User: What chemical problem does this site on an AraC family transcriptional regulator from Actinomycetes pose for a minibinder?

Advisor: The site is mostly helical and mixes exposed leucines and other hydrophobic side chains with charged ones, notably arginines. A binder has to cover the oily surface while accommodating the charges beside it. No design here has been made or assayed; structures and outcomes alike are computed.

User: Here are the sequences.

Target: MGTLADEAHQANRLADLAITDSTIATVQNLAGALGISTRTVNRLTTKYVGLSPYTMIRRRRLQEATEWIRDNPDETLADVAVRYGFVDQAHLSREARTLLGLTLTDYRMRTIRP

Starting binder: PPLLWLFGDYAVIELNGRDYVFDLRDPDRQVTPGARILRKVEDGSVSRYYVRAADRRFLITVEGNRAVLEEL

Co-folded model of the target and the binder:
Amino acid sequence: MGTLADEAHQANRLADLAITDSTIATVQNLAGALGISTRTVNRLTTKYVGLSPYTMIRRRRLQEATEWIRDNPDETLADVAVRYGFVDQAHLSREARTLLGLTLTDYRMRTIRP
Amino acid sequence: PPLLWLFGDYAVIELNGRDYVFDLRDPDRQVTPGARILRKVEDGSVSRYYVRAADRRFLITVEGNRAVLEEL
């Protein structure tokens, strides 16, 4: 039987997977990785983490996208968006602007100049 | 528990539903109200950033594209 400590540990594992595992693309993938329902994933992350699983997965994909932009300066932002599962360049840019406060063009220019 | 994200030269601490953003390349720049880099220490390939997010203090240890968060 799960205790509050056990649920907190499970929520931390869910967050860790969502943040670090590039194979986790959807909430369904996250749920499947631990053999629990998406409803349980949402409940645990809301209660113990404070971010939705959608937000965690999307931020990890944004993190991966920004790493790829830094490492691949010639690849178009439209192609990067598709590579990391964003609808289009506008969607990718909007996520970056919301979180970091800068355009992906500015981000790219910043990472190219040491 | 706080979460840490690394976006190139930016670190984000997510704390109680709020985001605290740090410009690791320009420690004197304040990106988010309540987010401040207090001290930066470099040791070889490892960089340590002593930071404040709201009223809490943390250490961000960065090596390459990996980062670890510790509350102080």
């Amino acid at each position: 039987m799960g205790t509050l400590a056990d649920e907190a540990h499970q929520a931390n594992r869910l967050a860790d997977l969502a943040i670090t595992d590039s194979t986790i693309a959807t909430v369904q993938n996250l749920a499947g990785a631990l053999g629990i329902s998406t409803r349980t994933v949402n409940r645990l992350t809301t209660k113990y983490v404070g971010l939705s699983p959608y937000t965690m997965i999307r931020r990890r994909r944004l993190q991966e996208a920004t790493e790829w932009i830094r490492d691949n300066p010639d690849e178009t932002l439209a192609d990067v968006a598709v590579r990391y599962g964003f609808v289009d360049q506008a969607h990718l840019s909007r996520e970056a602007r919301t979180l970091l406060g800068l355009t992906l063009t500015d981000y790219r220019m910043r990472t190219i100049r040491p | 528990p706080p979460l840490l994200w690394l976006f190139g030269d930016y670190a984000v601490i997510e704390l109680n539903g709020r985001d605290y953003v740090f410009d690791l390349r320009d420690p004197d720049r304040q990106v988010t109200p309540g987010a401040r880099i207090l001290r930066k220490v470099e040791d070889g390939s490892v960089s340590r950033y002593y930071v404040r997010a709201a009223d809490r203090r943390f250490l961000i240890t960065v090596e390459g594209n990996r980062a670890v968060l510790e509350e102080l």

The starting binder is the current lead. Its Leu3, on the first strand, rests against target Ile19 and Val49. Rate threonine in place of Leu3 as positive, negative or null for affinity.

Advisor: Negative, the prediction says. Thr3 only grazes Ile19, and binder Tyr10 and Arg25 lose some contacts too. Threonine is probably too short and polar to cover this hydrophobic patch. Leucine stays.

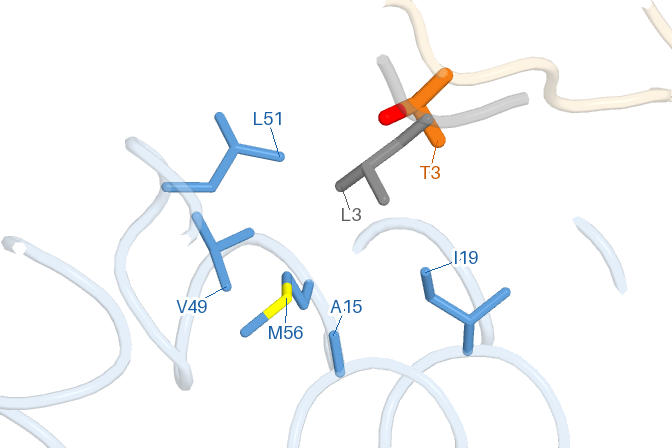
Threonine in place of Leu3 near target Ile19 and Val49, with the old side chain gray, the new one orange and target residues blue. Dashes in these pictures mark polar contacts in a single prediction; the text follows the consensus of the predictions, so the two can differ.

User: Binder Gly8, in a loop, just brushes target Arg70 and Tyr107. Would tyrosine in place of Gly8 help or hurt?

Advisor: Neither, really, in the model. The ring lies against target Arg70, Tyr107 and Thr111, while binder Tyr10 loses touch with target Leu100. The gain and loss may cancel, and glycine remains.

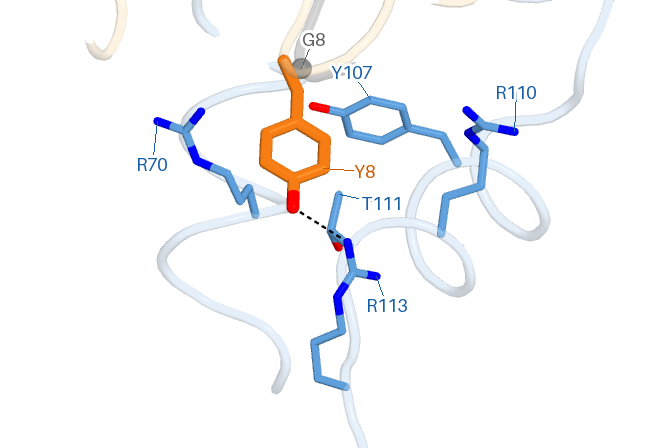
Tyrosine in place of Gly8, with target Arg70, Tyr107 and Thr111.

User: Binder Tyr10, on the second strand, contacts target Leu100, Leu102 and Arg110, and hydrogen-bonds to that arginine. Does threonine in place of Tyr10 cost us anything?

Advisor: Yes, binding is predicted to drop. Thr10 reaches only Leu100. It keeps a hydroxyl, but apparently lacks the length to span the leucines and the arginine. This candidate is set aside.

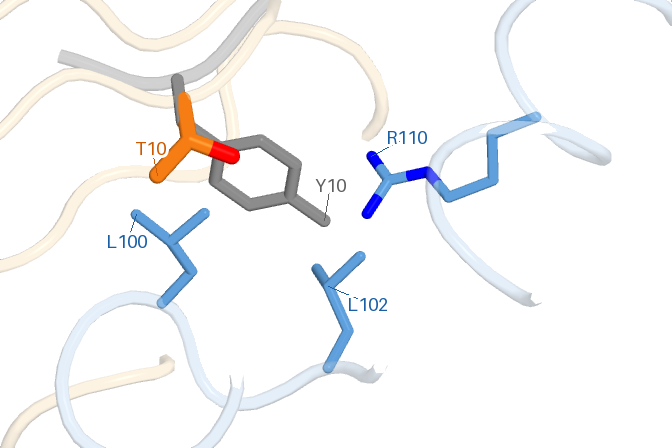
Threonine in place of Tyr10, with target Leu100, Leu102 and Arg110.

User: Nearby, binder Val12 sits against target Leu99. If the binder carried phenylalanine in place of Tyr10 and glutamine in place of Val12, would binding get stronger?

Advisor: No, it is expected to weaken, and the binder has no reliable placement from which to read contacts. Phenylalanine lacks the hydroxyl for bonding to target Arg110, and glutamine brings a polar amide to a leucine. Either could be responsible; neither is kept.

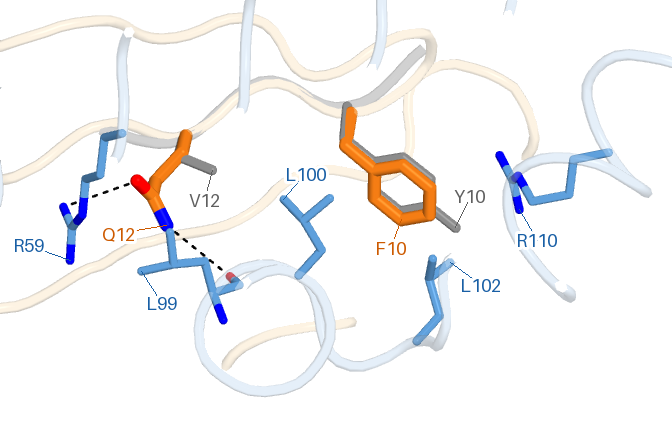
Phenylalanine in place of Tyr10 and glutamine in place of Val12, with target Leu99, Leu100 and Arg110.

User: Binder Asp19, on the third strand, forms a salt bridge with target Arg59 and touches Leu99. Take glutamate in place of Asp19, plus aspartate in place of Leu3 at the hydrophobic patch. Weaker than the current lead, or stronger?

Advisor: Much weaker, by prediction, with no trustworthy bound arrangement. A charge on the oily patch is a plausible cause, but the longer glutamate could also disturb the salt bridge. Both are discarded.

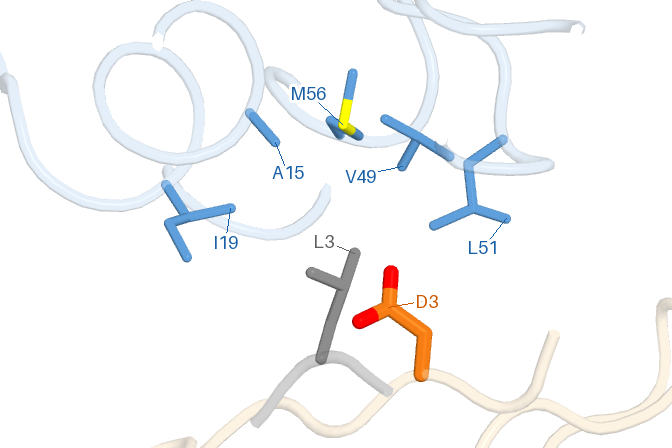
Aspartate in place of Leu3, with target Ile19, Val49 and Met56.

User: Should I expect arginine in place of Asp19, the binder's partner for target Arg59, to boost binding?

Advisor: No, expect a decline. The model cannot settle on a pose, so I can only infer that facing Arg59 with another positive charge turns attraction into repulsion. Aspartate stays.

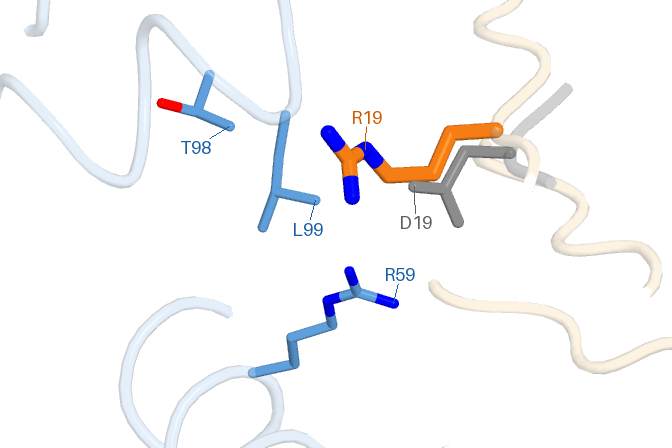
Arginine in place of Asp19, with target Arg59 and Leu99.

User: Binder Pro1 only skims target Asn12 and Tyr48, and Asp26, in a binder loop, has no lasting target contact. How would you rate methionine in place of Pro1 together with glutamate in place of Asp26?

Advisor: Positive, according to the prediction. Met1 settles against Asn12 and makes a backbone-to-backbone hydrogen bond with Tyr48, while Glu26 forms a salt bridge with target Arg110. A more flexible terminus and a longer acid may both contribute, but their shares cannot be separated. This candidate becomes the current lead.

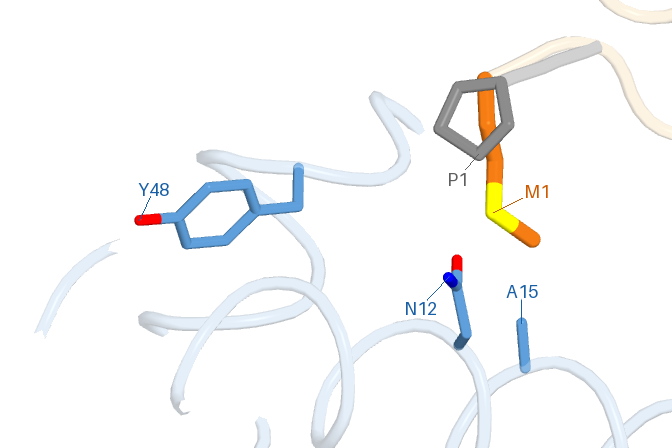
Methionine in place of Pro1, with target Asn12 and Tyr48.

User: Binder Arg52, on the fifth strand, has no regular contact with the target. Would glutamine in place of Arg52 help or hurt?

Advisor: Neither, as computed. Gln52 also stays clear of the target, which probably explains the indifference. The current lead keeps arginine.

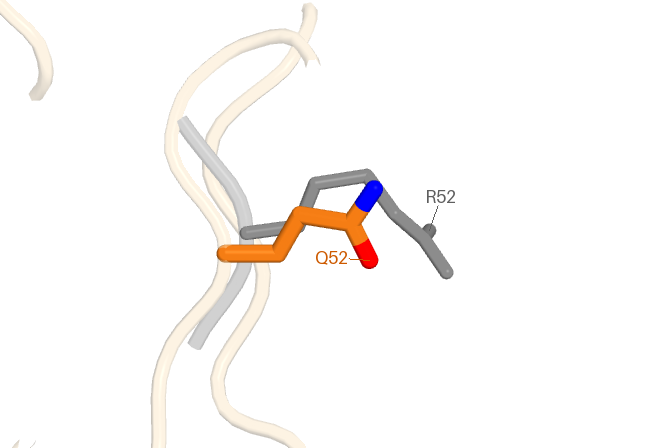
Glutamine in place of Arg52, with no target residue close enough to draw.

User: Binder Glu14, on the second strand, leans on target Leu51. Does phenylalanine in place of Glu14 cost us binding?

Advisor: No, the predicted gain is large. Phe14 covers target Gly50 and Leu51, and binder Trp5 now reaches Leu51 too. An aromatic face likely suits this nonpolar loop much better than a carboxylate does. Elsewhere, binder Asp9 gains a salt bridge with target Arg110, and Met1 loses its backbone bond. This is now the current lead.

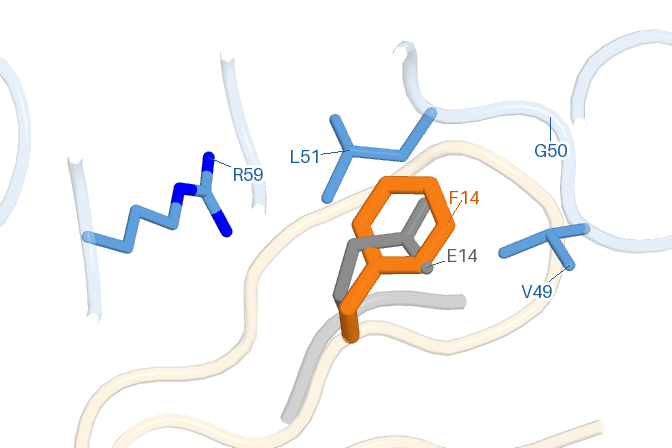
Phenylalanine in place of Glu14, with target Gly50 and Leu51.

User: Binder Leu6, on the first strand, hydrogen-bonds through its backbone to target Gln63. With lysine in place of Leu6, would binding get stronger?

Advisor: No, modelled binding stays about the same. Lys6 approaches the like charge of target Arg70, and binder Asp9 loses its salt bridge. The backbone bond survives, presumably because it needs no particular side chain. Leucine is retained.

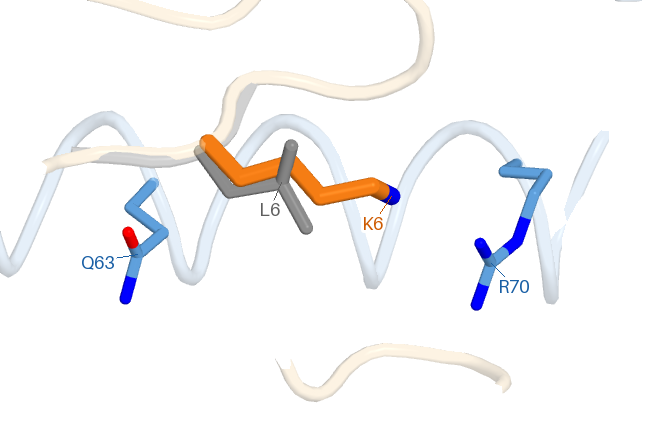
Lysine in place of Leu6, with target Gln63 and Arg70.

User: In the current lead, Leu3 touches target Ile19 and Met56, while Phe7, on the same strand, nestles among target Leu62, Gln63, Thr66, Leu99 and Leu100. Would tyrosine in place of Leu3 with asparagine in place of Phe7 bind weaker or stronger?

Advisor: Far weaker, the model suggests. The binder shifts: Asn7 moves to target Glu67, Arg70 and Tyr107, and Tyr3 hydrogen-bonds to target Asn12 while touching Ala15 and Ile19. Binder Trp5 leaves target Leu51 and Met56. New polar bonds seem poor compensation for lost hydrophobic packing, though neither substitution can be blamed alone. Both are dropped.

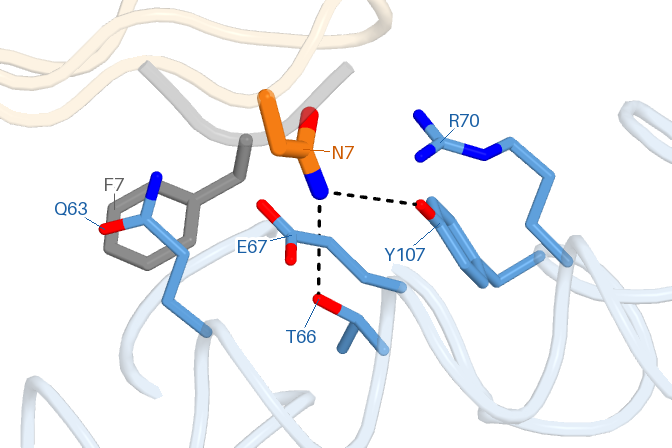
Asparagine in place of Phe7, with the old binder laid onto the new pose, near target Glu67, Arg70 and Tyr107.

User: Binder Asn65, in a loop, touches target Glu67 and hydrogen-bonds to Arg70. Should I expect a boost from lysine in place of Asn65?

Advisor: No, expect little change. Lys65 still touches Glu67 but trades the hydrogen bond for a salt bridge with target Asp71, and binder Asp9 loses its own bridge. These exchanges may roughly balance. Asparagine stays.

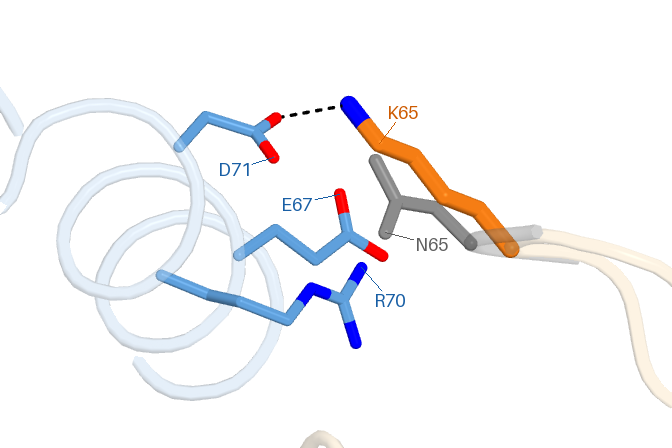
Lysine in place of Asn65, with target Glu67, Arg70 and Asp71.

User: Back to the binder residues on target Ile19 and in the leucine-lined pocket. Rate tryptophan in place of Leu3 combined with leucine in place of Phe7.

Advisor: Negative, in the prediction. Trp3 spreads over target Asn12, Ala15, Asp16, Ile19 and Val49 but misses Met56, and Leu7 keeps the pocket contacts except Thr66. Leucine may underfill the pocket, or tryptophan may fit awkwardly; the contacts don't settle it. The current lead stands.

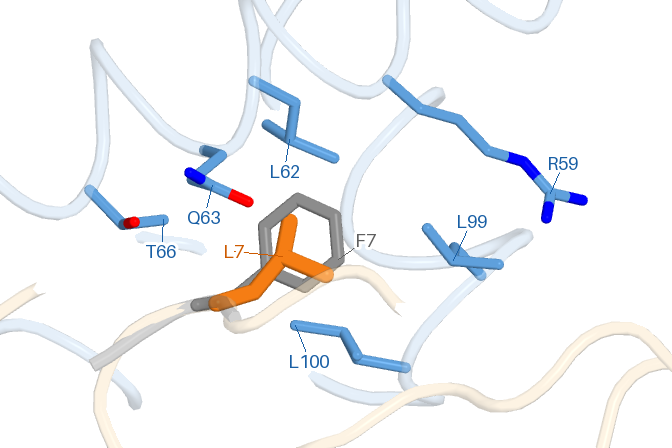
Leucine in place of Phe7, with target Leu62, Thr66, Leu99 and Leu100.

User: Binder Asp23, on the third strand, forms a salt bridge with target Arg110. Would arginine in place of Asp23, with methionine in place of the pocket's Phe7, help or hurt?

Advisor: Hurt, as modelled. Arg23 puts positive charge beside Arg110, and binder Asp9 and Tyr10 both lose hold of that residue. Met7 stays in the pocket, adding target Arg59 but losing Thr66. Repulsion is a reasonable suspect, though methionine may share the blame. Neither carries forward.

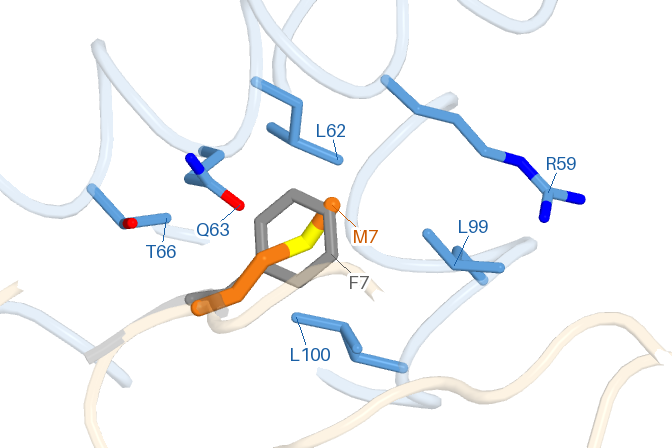
Methionine in place of Phe7, with target Arg59, Leu62, Leu99 and Leu100.

User: Do valine in place of Leu6, whose backbone bonds to target Gln63, and tryptophan in place of Phe7 in the pocket cost us anything?

Advisor: Yes, a great deal of predicted binding. Val6 keeps the backbone bond, and Trp7 occupies the pocket, hydrogen-bonding to the backbone of target Arg59 but missing Thr66. Binder Arg25 and Asn65 lose contacts farther away. The bulkier ring may unseat the binder, although valine's effect is not isolated. Both are left behind.

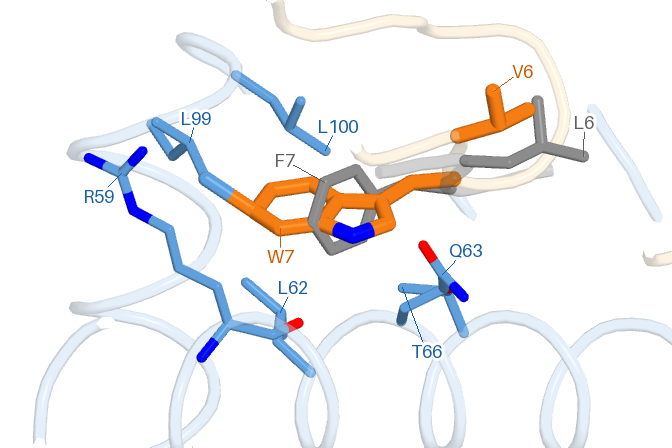
Valine in place of Leu6 and tryptophan in place of Phe7, with target Arg59, Leu62, Gln63 and Leu99.

User: If the binder carried only arginine in place of Leu6, beside target Gln63, would it bind more strongly?

Advisor: No, computed binding is about level. As with lysine, the backbone bond persists, the charge sits near target Arg70, and binder Asp9 loses its bridge. The backbone again seems to be what counts here. The current lead is unchanged.

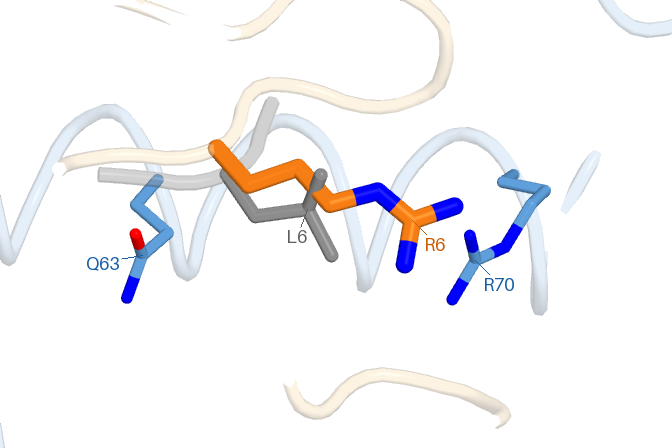
Arginine in place of Leu6, with target Gln63 and Arg70.

User: And aspartate in place of Leu3 by itself, where leucine meets target Ile19 and Met56: weaker or stronger?

Advisor: Much weaker, the prediction indicates. Asp3 merely brushes target Val49, while binder Met1 loses target Asn12 and binder Glu26 loses target Arg110. A short, charged side chain probably cannot cover the oily patch, which could also account for the earlier pairing with glutamate. Leucine stays.

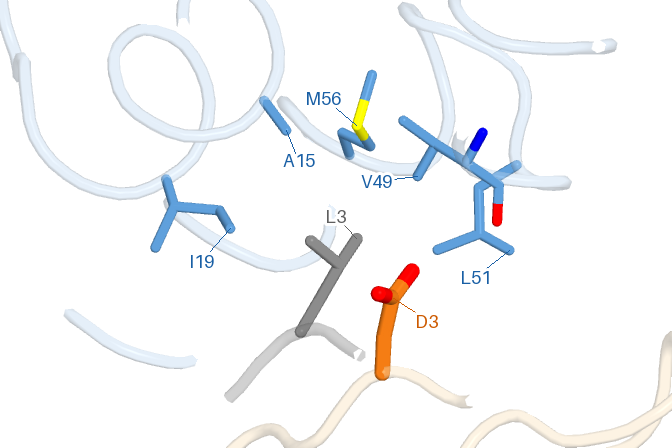
Aspartate in place of Leu3, with target Ile19, Val49 and Met56.

User: Which design comes out best overall?

Advisor: The one with methionine in place of Pro1, phenylalanine in place of Glu14 and glutamate in place of Asp26. It is predicted to bind far better than the start, with a confidently modelled interface.

Final binder: MPLLWLFGDYAVIFLNGRDYVFDLREPDRQVTPGARILRKVEDGSVSRYYVRAADRRFLITVEGNRAVLEEL

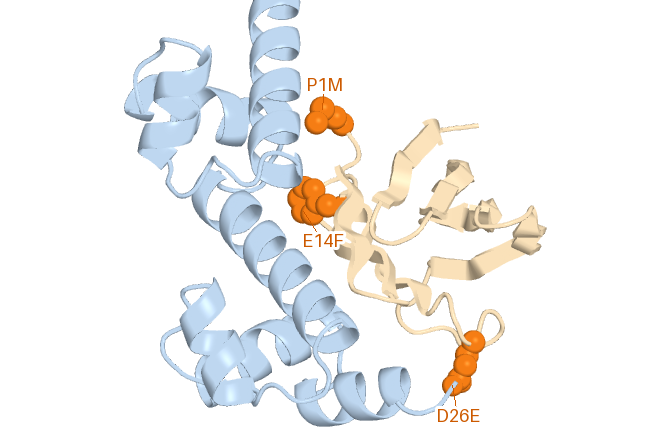
The whole final complex, with the target pale blue, the binder pale orange and side chains that differ from the start as orange spheres.

User: What does this target want from a binder?

Advisor: The predictions favor hydrophobic cover from the binder's strands: Leu3 and Trp5 on target Ile19 and Met56, Phe14 on target Gly50 and Leu51, and Val12 on target Leu99. They favor Phe7 in the leucine-lined pocket, though its replacements always come with a second substitution. Binder Tyr10 supplies a ring and hydroxyl for target Leu102 and Arg110.

They also favor acids facing the target's arginines: binder Asp19 at Arg59, and binder Asp23 and Glu26 at Arg110. Binder positions 6, 8, 52 and 65 tolerate the substitutions tried, without predicted gain. Avoid short polar or acidic side chains at binder position 3, a small one at 10 and a positive charge at 19 or, less certainly, 23. Extra contacts alone do not mean better predicted binding; the clearest gain comes from matching a nonpolar side chain to a nonpolar surface.